Substitutions in a nanobody against a Pentapetalae glutaredoxin domain-containing protein

Target, a glutaredoxin domain-containing protein from Pentapetalae: MQTPTPTKVHELVAENTVIVFGQRGCCMCYVMKLLLLGLGVNPAIFGLDDGDVEDVSNELLKISGESSVELPVVFVGGKLFGGLERLMAMHITGELVPILKEAKALWL

Starting nanobody (numbered sequentially, like the target): QVQLQESGGGLVQAGGSLRLSCAASGSAVSDYYTTWYRQAPGKQREWVATMNRRGRVIYASSVEGRFTLSRDNAKNTVYLQMNSLKPEDTAVYYCNLSDKSDDYWGQGTQVTVSS

Structure prediction before any mutation:
């Protein structure tokens, strides 16, 4: 039996089709939100206090399977997509919208 | 009040399959997040998969593509179908139902994968 933590990250990822994790006050999170809103997607934003960063990052790694995570990051359809650089690059190449549609985050 | 009973564990050779069941009483499984955890001897409990109340599932990367979490509301039971099993999947598997205020656990079922 385990003691529950105040926040269960895997439940947040399961609940929200698009969710951004970042430190509270992070300007890159705001830019990611604006980009997604411009495409018609309103992401959930989970802002981390400094004391939570390690614990939440460890949970995110269990979901993604990566060896490290650099905040901020966005999860789409329960899978790690990437940070702002990846989001912008995939948008510029026209690949982001199809990914959002496959995850049922965008309806056209 | 909510009681959970896991079943379906056992001994299986690597590459084999098992289906774990978690039968609930006292409340509907669809009212909770349903999570499977596992714990190997001497290790910390490891998250395996979570289903939200609407039925969306996410998996730990170590099991994705091999395990499938599903739910049968009529039987008030959730299932973990485990395929392509590896020796490192050996553990006691625990079913968990949780919401904002409640956190219910089963007693666990042993899965042993031999090479």
């Amino acid at each position: 039996m385990q003691t529950p933590t105040p926040t269960k990250v895997h439940e947040l990822v399961a609940e929200n089709t698009v969710i951004v994790f970042g430190q509270r006050g992070c300007c890159m999170c705001y830019v990611m939100k604006l980009l997604l809103l411009g495409l018609g997607v309103n992401p959930a934003i989970f802002g981390l206090d400094d004391g939570d960063v390690e614990d939440v990052s460890n949970e995110l790694l269990k979901i993604s399977g990566e060896s490290s995570v650099e905040l901020p990051v966005v999860f789409v359809g329960g899978k790690l997509f990437g940070g702002l650089e990846r989001l912008m690059a995939m948008h510029i190449t026209g690949e982001l919208v199809p990914i959002l549609k496959e995850a049922k985050a965008l309806w056209l | 009040q909510v009681q959970l009973q896991e079943s379906g564990g056992g001994l299986v050779q690597a590459g084999g399959s098992l289906r774990l069941s978690c039968a609930a009483s006292g409340s509907a499984v669809s009212d909770y997040y349903t999570t499977w955890y596992r714990q190997a001897p001497g290790k910390q409990r490891e998250w395996v998969a979570t289903m939200n109340r609407r039925g969306r599932v996410i998996y730990a990367s170590s099991v994705e593509g091999r395990f499938t979490l599903s739910r049968d509301n009529a039987k008030n039971t959730v299932y973990l179908q485990m395929n392509s099993l590896k020796p490192e999947d050996t553990a006691v598997y625990y079913c968990n139902l949780s919401d904002k205020s409640d956190d219910y656990w089963g007693q666990g079922t042993q899965v042993t994968v031999s090479s």

All structures and effects on binding described here were computed from predicted interfaces rather than measured.

Mutant 1. The substitution p.Asn52Gln, in CDR2, was predicted to be strongly deleterious relative to the starting design, the initial reference. The nanobody's Asn52 had rested against the target's Ala14 and hydrogen-bonded to its backbone. With glutamine, the complex could not be modelled reliably. The amide was retained but carried one methylene further out, so there may have been too little room for it against the target helix.

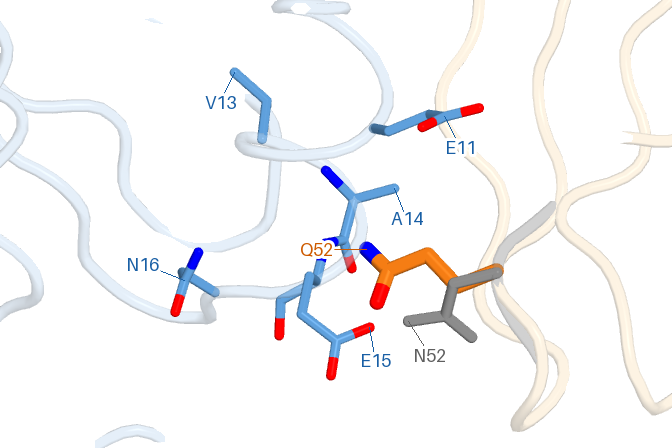
Substitution p.Asn52Gln laid onto the reference pose near target Ala14 and Glu15, with the old side chain gray, the new one orange and target residues blue. Each close-up shows one of several predicted models, with close polar atoms joined by dashes; some don't hold up in repeat predictions, and the text doesn't count them.

Mutant 2. With p.Tyr33Arg in CDR1 and p.Arg56Pro in CDR2, the modelled interface deteriorated sharply. Tyr33 had leaned on target Glu11 and hydrogen-bonded to Glu15, while Arg56 had lain against target Ala14, donating hydrogen bonds to its backbone and to Thr17. No dependable binding geometry emerged. Proline cannot donate such bonds and restricts the backbone, but this mutant alone could not separate the two substitutions.

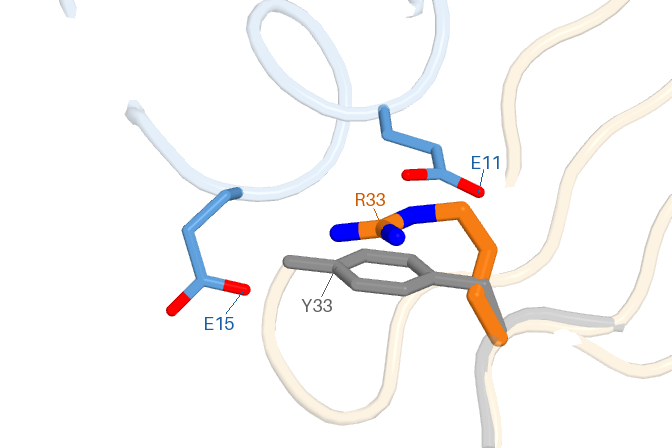
Substitution p.Tyr33Arg laid onto the reference pose beside target Glu11 and Glu15.

Mutant 3. Changing CDR2 by p.Ile58Thr was predicted to weaken binding greatly. Ile58 had nestled against His10, Val13 and Ala14 on the target helix, whereas the mutant's placement was uncertain. Threonine keeps the beta branch but is smaller and polar, so it probably covered this largely nonpolar patch poorly.

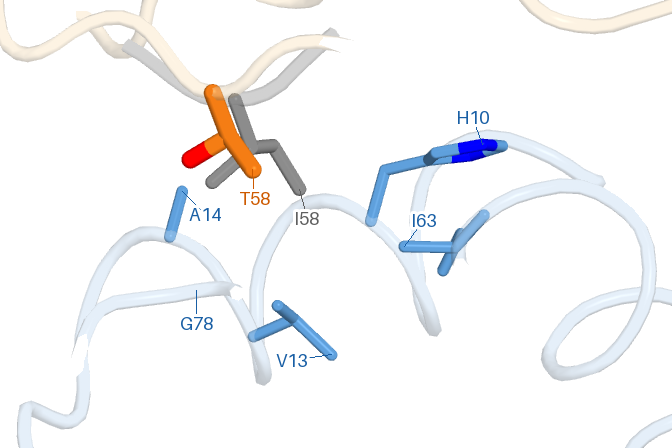
Substitution p.Ile58Thr with target His10, Val13, Ala14, Ile63 and Gly78.

Mutant 4. The p.Tyr33Gly nanobody was predicted to bind far more weakly and found no convincing position on the target. Glycine left no side chain to meet target Glu11 or Glu15, and its flexibility may also have loosened the end of CDR1.

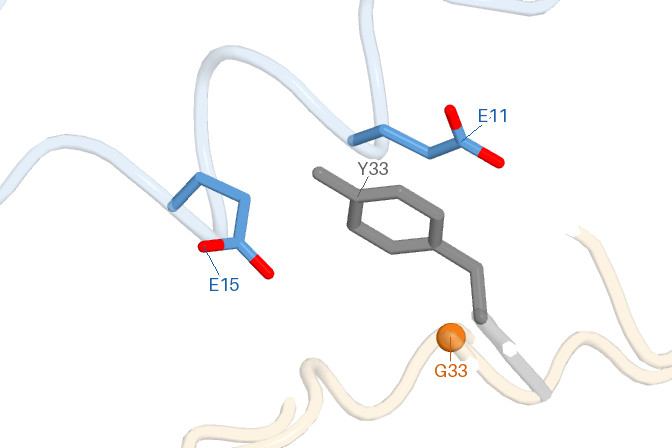
Substitution p.Tyr33Gly beside target Glu11 and Glu15.

Mutant 5. In CDR2, p.Thr50Ser was predicted to be highly deleterious. Thr50 had sat against target His10, and the serine version gave no trustworthy complex. Only a methyl group was removed, which suggested that close packing on the histidine, or threonine's support for the beta strand, mattered considerably.

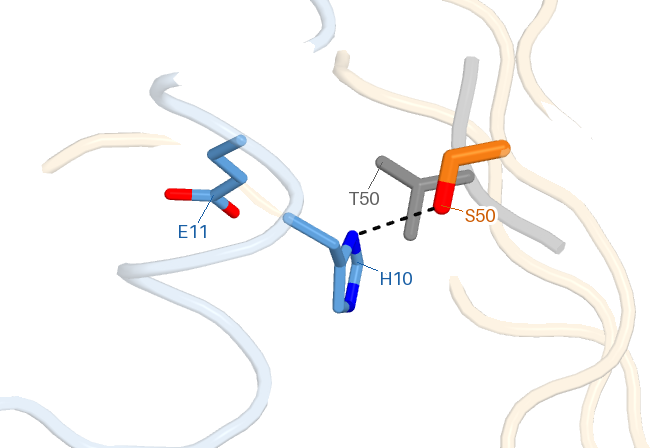
Substitution p.Thr50Ser next to target His10 and Glu11.

Mutant 6. The CDR2 substitution p.Arg54Val was predicted to be neutral, leaving the reference in place. Arg54 had formed a salt bridge with target Glu15 and a hydrogen bond to its backbone, while valine made no lasting contact. The ion pair apparently contributed little, as is common when solvent-exposed charges interact almost as well with water.

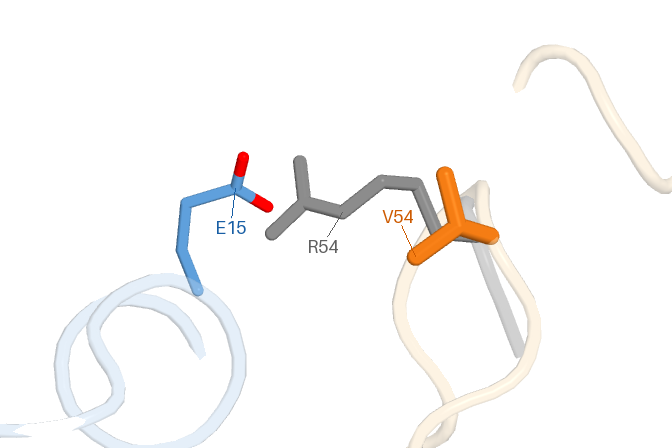
Substitution p.Arg54Val near target Glu15.

Mutant 7. Introducing p.Tyr33Pro made the modelled interface deteriorate severely. The tyrosine's contacts with target Glu11 and Glu15 gave way to a poorly defined complex. Proline removes the backbone NH and restricts the chain's geometry, so, like glycine, it may have disturbed the shape of CDR1.

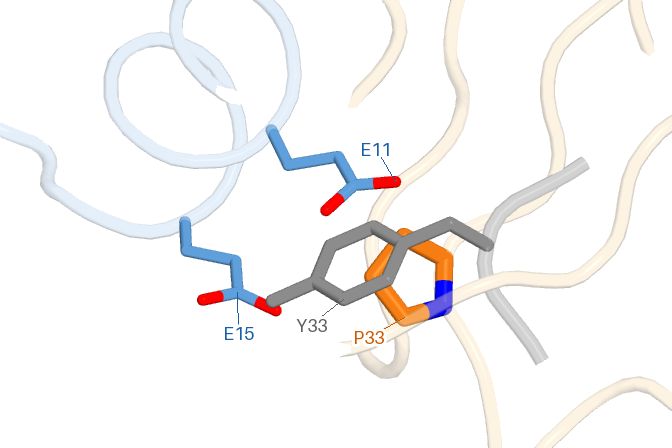
Substitution p.Tyr33Pro beside target Glu11 and Glu15.

Mutant 8. Much weaker binding was predicted for p.Arg56Lys. Lysine preserved the positive charge, yet the nanobody could not be placed with confidence. Arginine's broad, flat guanidinium group had reached both the backbone of target Ala14 and Thr17, an arrangement that a single amino group probably could not reproduce.

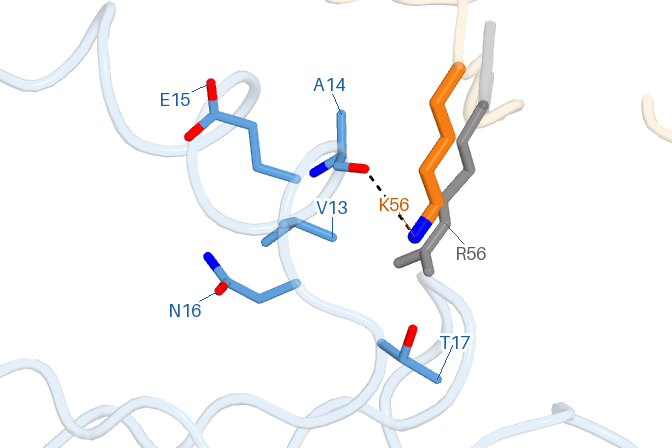
Substitution p.Arg56Lys with target residues Val13 through Thr17.

Mutant 9. At the same position, p.Arg56Tyr was predicted to be very deleterious, and the model did not settle on a credible complex. Tyrosine offered a flat surface and a hydroxyl, but its rigid ring seemed a poor match for arginine's hydrogen bonds to target Ala14 and Thr17.

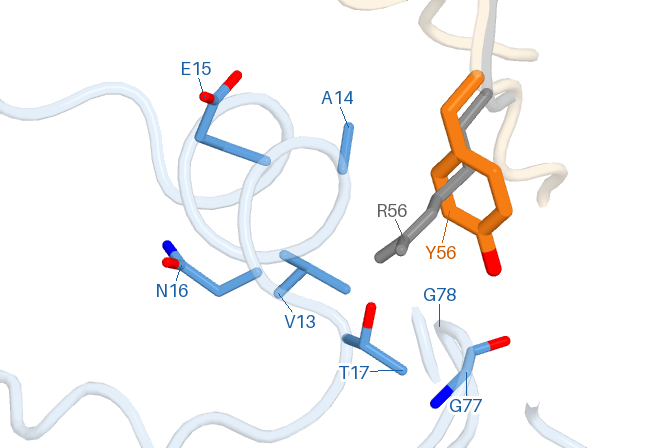
Substitution p.Arg56Tyr near target Ala14, Thr17, Gly77 and Gly78.

Mutant 10. The modelled interface deteriorated heavily with p.Ile58Pro, and the nanobody's orientation became unreliable. Although nonpolar, proline lacks the reach that isoleucine had used to cover target His10, Val13 and Ala14. It may also have distorted the strand carrying this position.

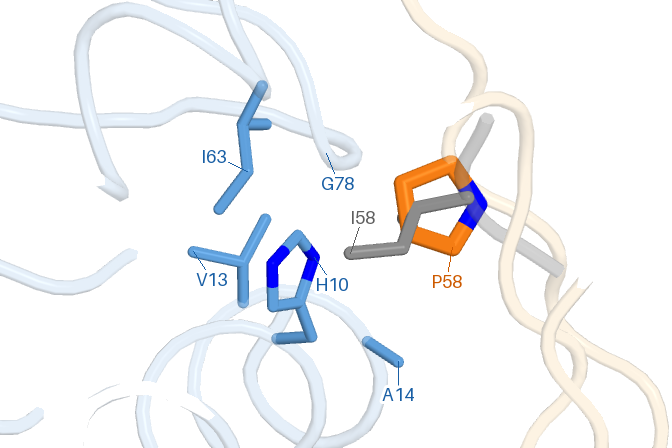
Substitution p.Ile58Pro facing target His10, Val13, Ala14 and Ile63.

Mutant 11. Together, p.Arg54Asn and p.Tyr59Trp in CDR2 were predicted to weaken binding. Arg54 had paired with target Glu15, and Tyr59 had only grazed target Ile63; the mutant yielded no dependable structure of the complex. Since mutant 6 had tolerated losing Arg54, the missing salt bridge was an unlikely explanation. Either the asparagine or the bulkier tryptophan could have been responsible.

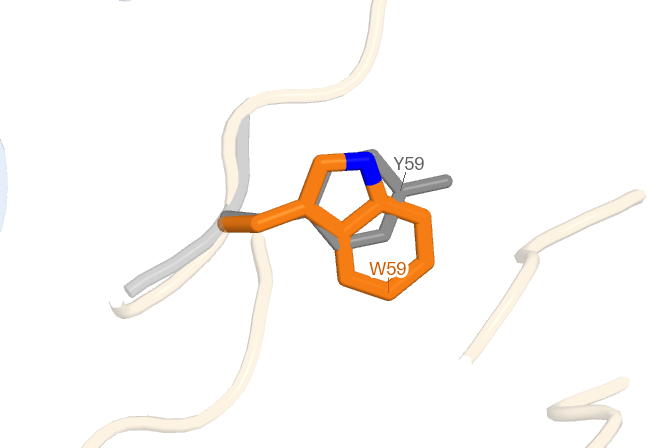
Substitution p.Tyr59Trp, with no target residue close enough to be drawn.

Mutant 12. On its own, p.Tyr33Arg was predicted to leave binding essentially unchanged and was not carried forward. Arginine still lay against target Glu11 and formed salt bridges with both Glu11 and Glu15. The nanobody's Ile58 also reached target Gly78, but its Ser98 lost a hydrogen bond to Glu11, so gains and losses may have cancelled. This result pointed to p.Arg56Pro as the likely problem in mutant 2.

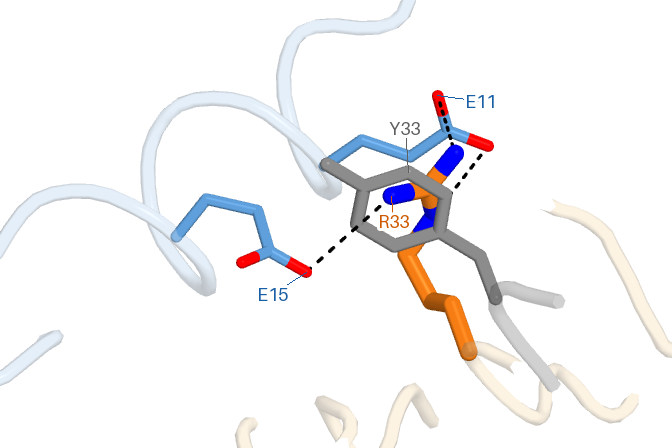
Substitution p.Tyr33Arg with target Glu11 and Glu15.

Mutant 13. The substitution p.Asn52Ala was predicted to be beneficial, and this mutant became the reference. Alanine kept the packing against target Ala14 while giving up the hydrogen bond to its backbone. The nanobody's Ile58 gained contact with target Ile63 and Gly78, although Tyr33 lost its hydrogen bond to Glu15. Taken with the glutamine result, this suggested that a small side chain at position 52 let CDR2 sit more snugly.

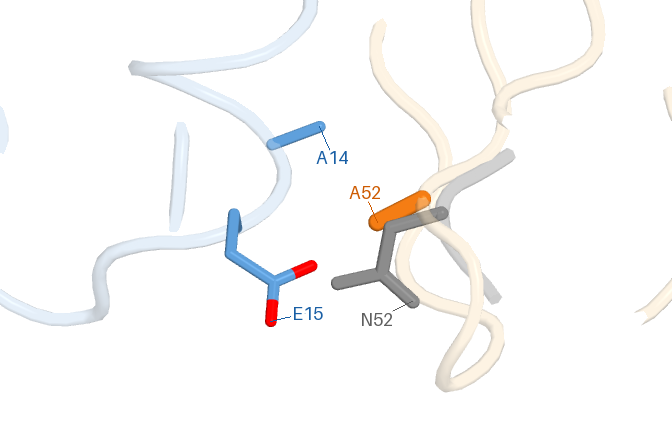
Substitution p.Asn52Ala against target Ala14 and Glu15.

Mutant 14. Added to the Ala52 reference, p.Arg56Leu was predicted to be neutral and was not retained. The nanobody was modelled in a different pose, however, with Leu56 against target Ala89 and Ile92, away from the arginine's partners Ala14 and Thr17. The similar outcome therefore did not show that leucine could do arginine's job at the original site.

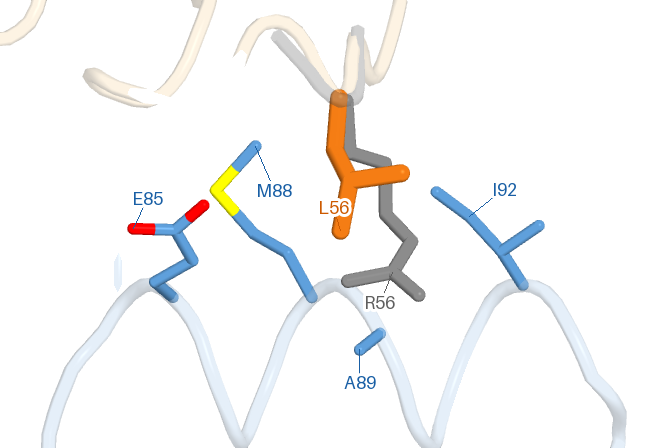
Substitution p.Arg56Leu, with the old binder laid onto the new pose, near target Glu85, Met88, Ala89 and Ile92.

Mutant 15. With p.Asp103Glu in CDR3, the nanobody was predicted to bind more tightly, making it the new reference. Asp103 had paired with target Lys8 in the starting design but held no stable contact in the Ala52 reference. Glutamate restored that salt bridge, plausibly through its longer reach. The framework's Tyr37 also gained a hydrogen bond to target His10, which may have contributed.

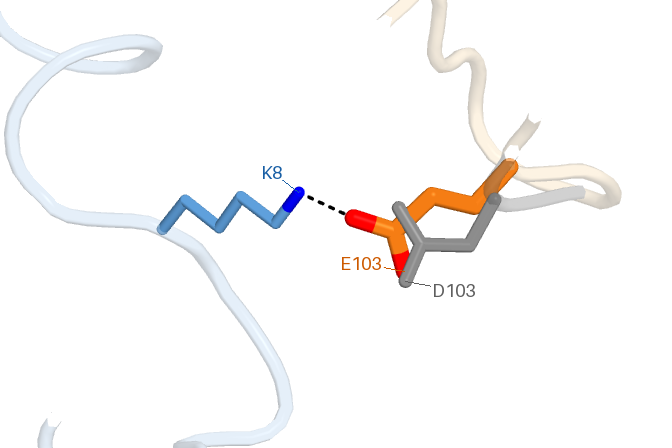
Substitution p.Asp103Glu near target Lys8.

Mutant 16. Combining p.Tyr33Asn with p.Ile58Gln was predicted to weaken binding substantially. In the current reference, Tyr33 lay against target Glu11 and Glu15 and again hydrogen-bonded to Glu15; asparagine touched and hydrogen-bonded to both. Gln58 stayed against target Val13, Ala14 and Gly78 and bonded to the Gly78 backbone, but lost isoleucine's contacts with His10 and Ile63. The nanobody's Ala52 gained contact with target Glu15, while its Glu64 lost a salt bridge to target Lys79. Placing a polar amide on the nonpolar patch was a plausible cost, though neither substitution was tested alone.

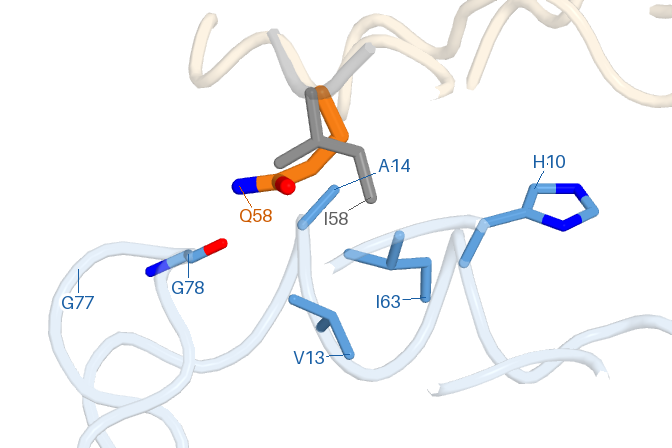
Substitution p.Ile58Gln among target His10, Val13, Ala14, Ile63 and Gly78.

Mutant 17. A large deterioration of the modelled interface followed p.Ile58Tyr. Isoleucine had fitted among target His10, Val13, Ala14, Ile63 and Gly78, whereas tyrosine produced no well-defined complex. The ring was probably too bulky, which, alongside the earlier substitutions here, suggested a site selective for both shape and nonpolar character.

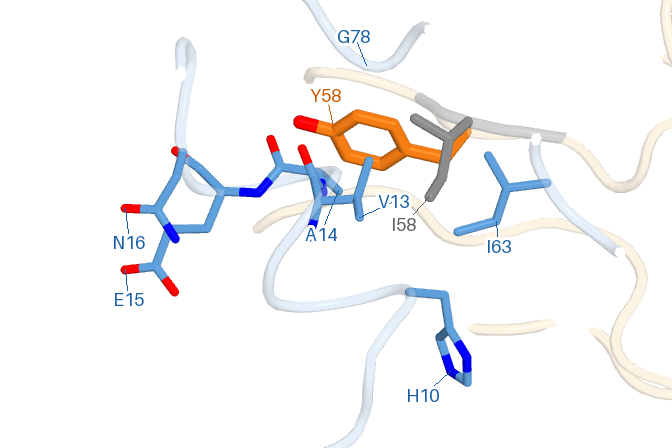
Substitution p.Ile58Tyr laid onto the reference pose near target His10, Val13, Ala14, Ile63 and Gly78.

Mutant 18. The pair p.Tyr33Val in CDR1 and p.Ser98Lys in CDR3 was predicted to strengthen binding greatly, and both were carried forward. Valine kept contact with target Glu15 but gave up tyrosine's hydrogen bond to it and its contact with Glu11. Where Ser98 had only hydrogen-bonded to target Glu11, lysine formed a salt bridge with it, lay along Thr5 and Glu11, and bonded to the backbone of Pro6. The nanobody's Ala52 and the backbone of its Arg53 also engaged target Glu15, while the Thr50 contact with Glu11 and the Glu103 salt bridge to Lys8 were lost. The compact valine may have made room for lysine while preserving the backbone shape, but their separate contributions remained unknown.

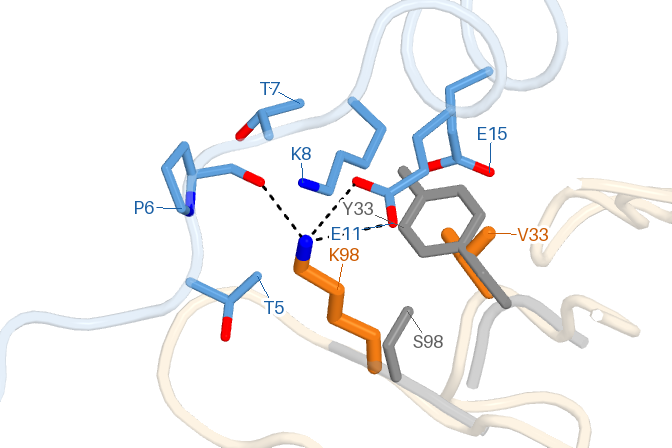
Substitutions p.Ser98Lys and p.Tyr33Val with target Thr5, Pro6, Lys8, Glu11 and Glu15.

Mutant 18 was the best design overall. Carrying p.Tyr33Val, p.Asn52Ala, p.Ser98Lys and p.Asp103Glu, it had a confidently modelled interface and was predicted to bind far more tightly than the starting nanobody.

Final nanobody: QVQLQESGGGLVQAGGSLRLSCAASGSAVSDYVTTWYRQAPGKQREWVATMARRGRVIYASSVEGRFTLSRDNAKNTVYLQMNSLKPEDTAVYYCNLKDKSDEYWGQGTQVTVSS

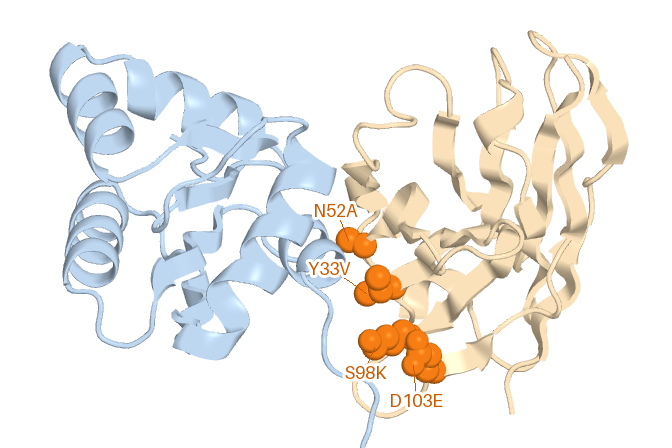
The whole final complex, with the target pale blue, the nanobody pale orange and side chains that differ from the start shown as orange spheres.

For this target, the predictions favored a close fit to the helix bearing His10, Val13 and Ala14. On the nanobody, that meant branched, nonpolar Ile58, Thr50 with its methyl group, and small Ala52. Arg56 supplied hydrogen bonds to the target's Ala14 backbone and Thr17, and no replacement kept that pose with confidence. The framework added contacts that were never varied: Tyr37 and Trp47 on target His10, Trp47 and Ser61 at target Lys62, and Glu64 paired with target Lys79.

Around the target's acidic Glu11 and Glu15, the predictions favored long, positive Lys98 together with compact Val33, with Arg53 forming a salt bridge to Glu15. Glutamate was preferred to aspartate at nanobody position 103, though it finally contacted target Thr5 instead of Lys8. Charge pairing alone was no guarantee of a predicted gain, since adding Arg33 or removing Arg54 changed little. The changes to avoid, on these predictions, were glycine or proline at 33, serine at 50, lengthening to glutamine at 52, lysine or tyrosine at 56, and proline, polar or bulky aromatic side chains at 58.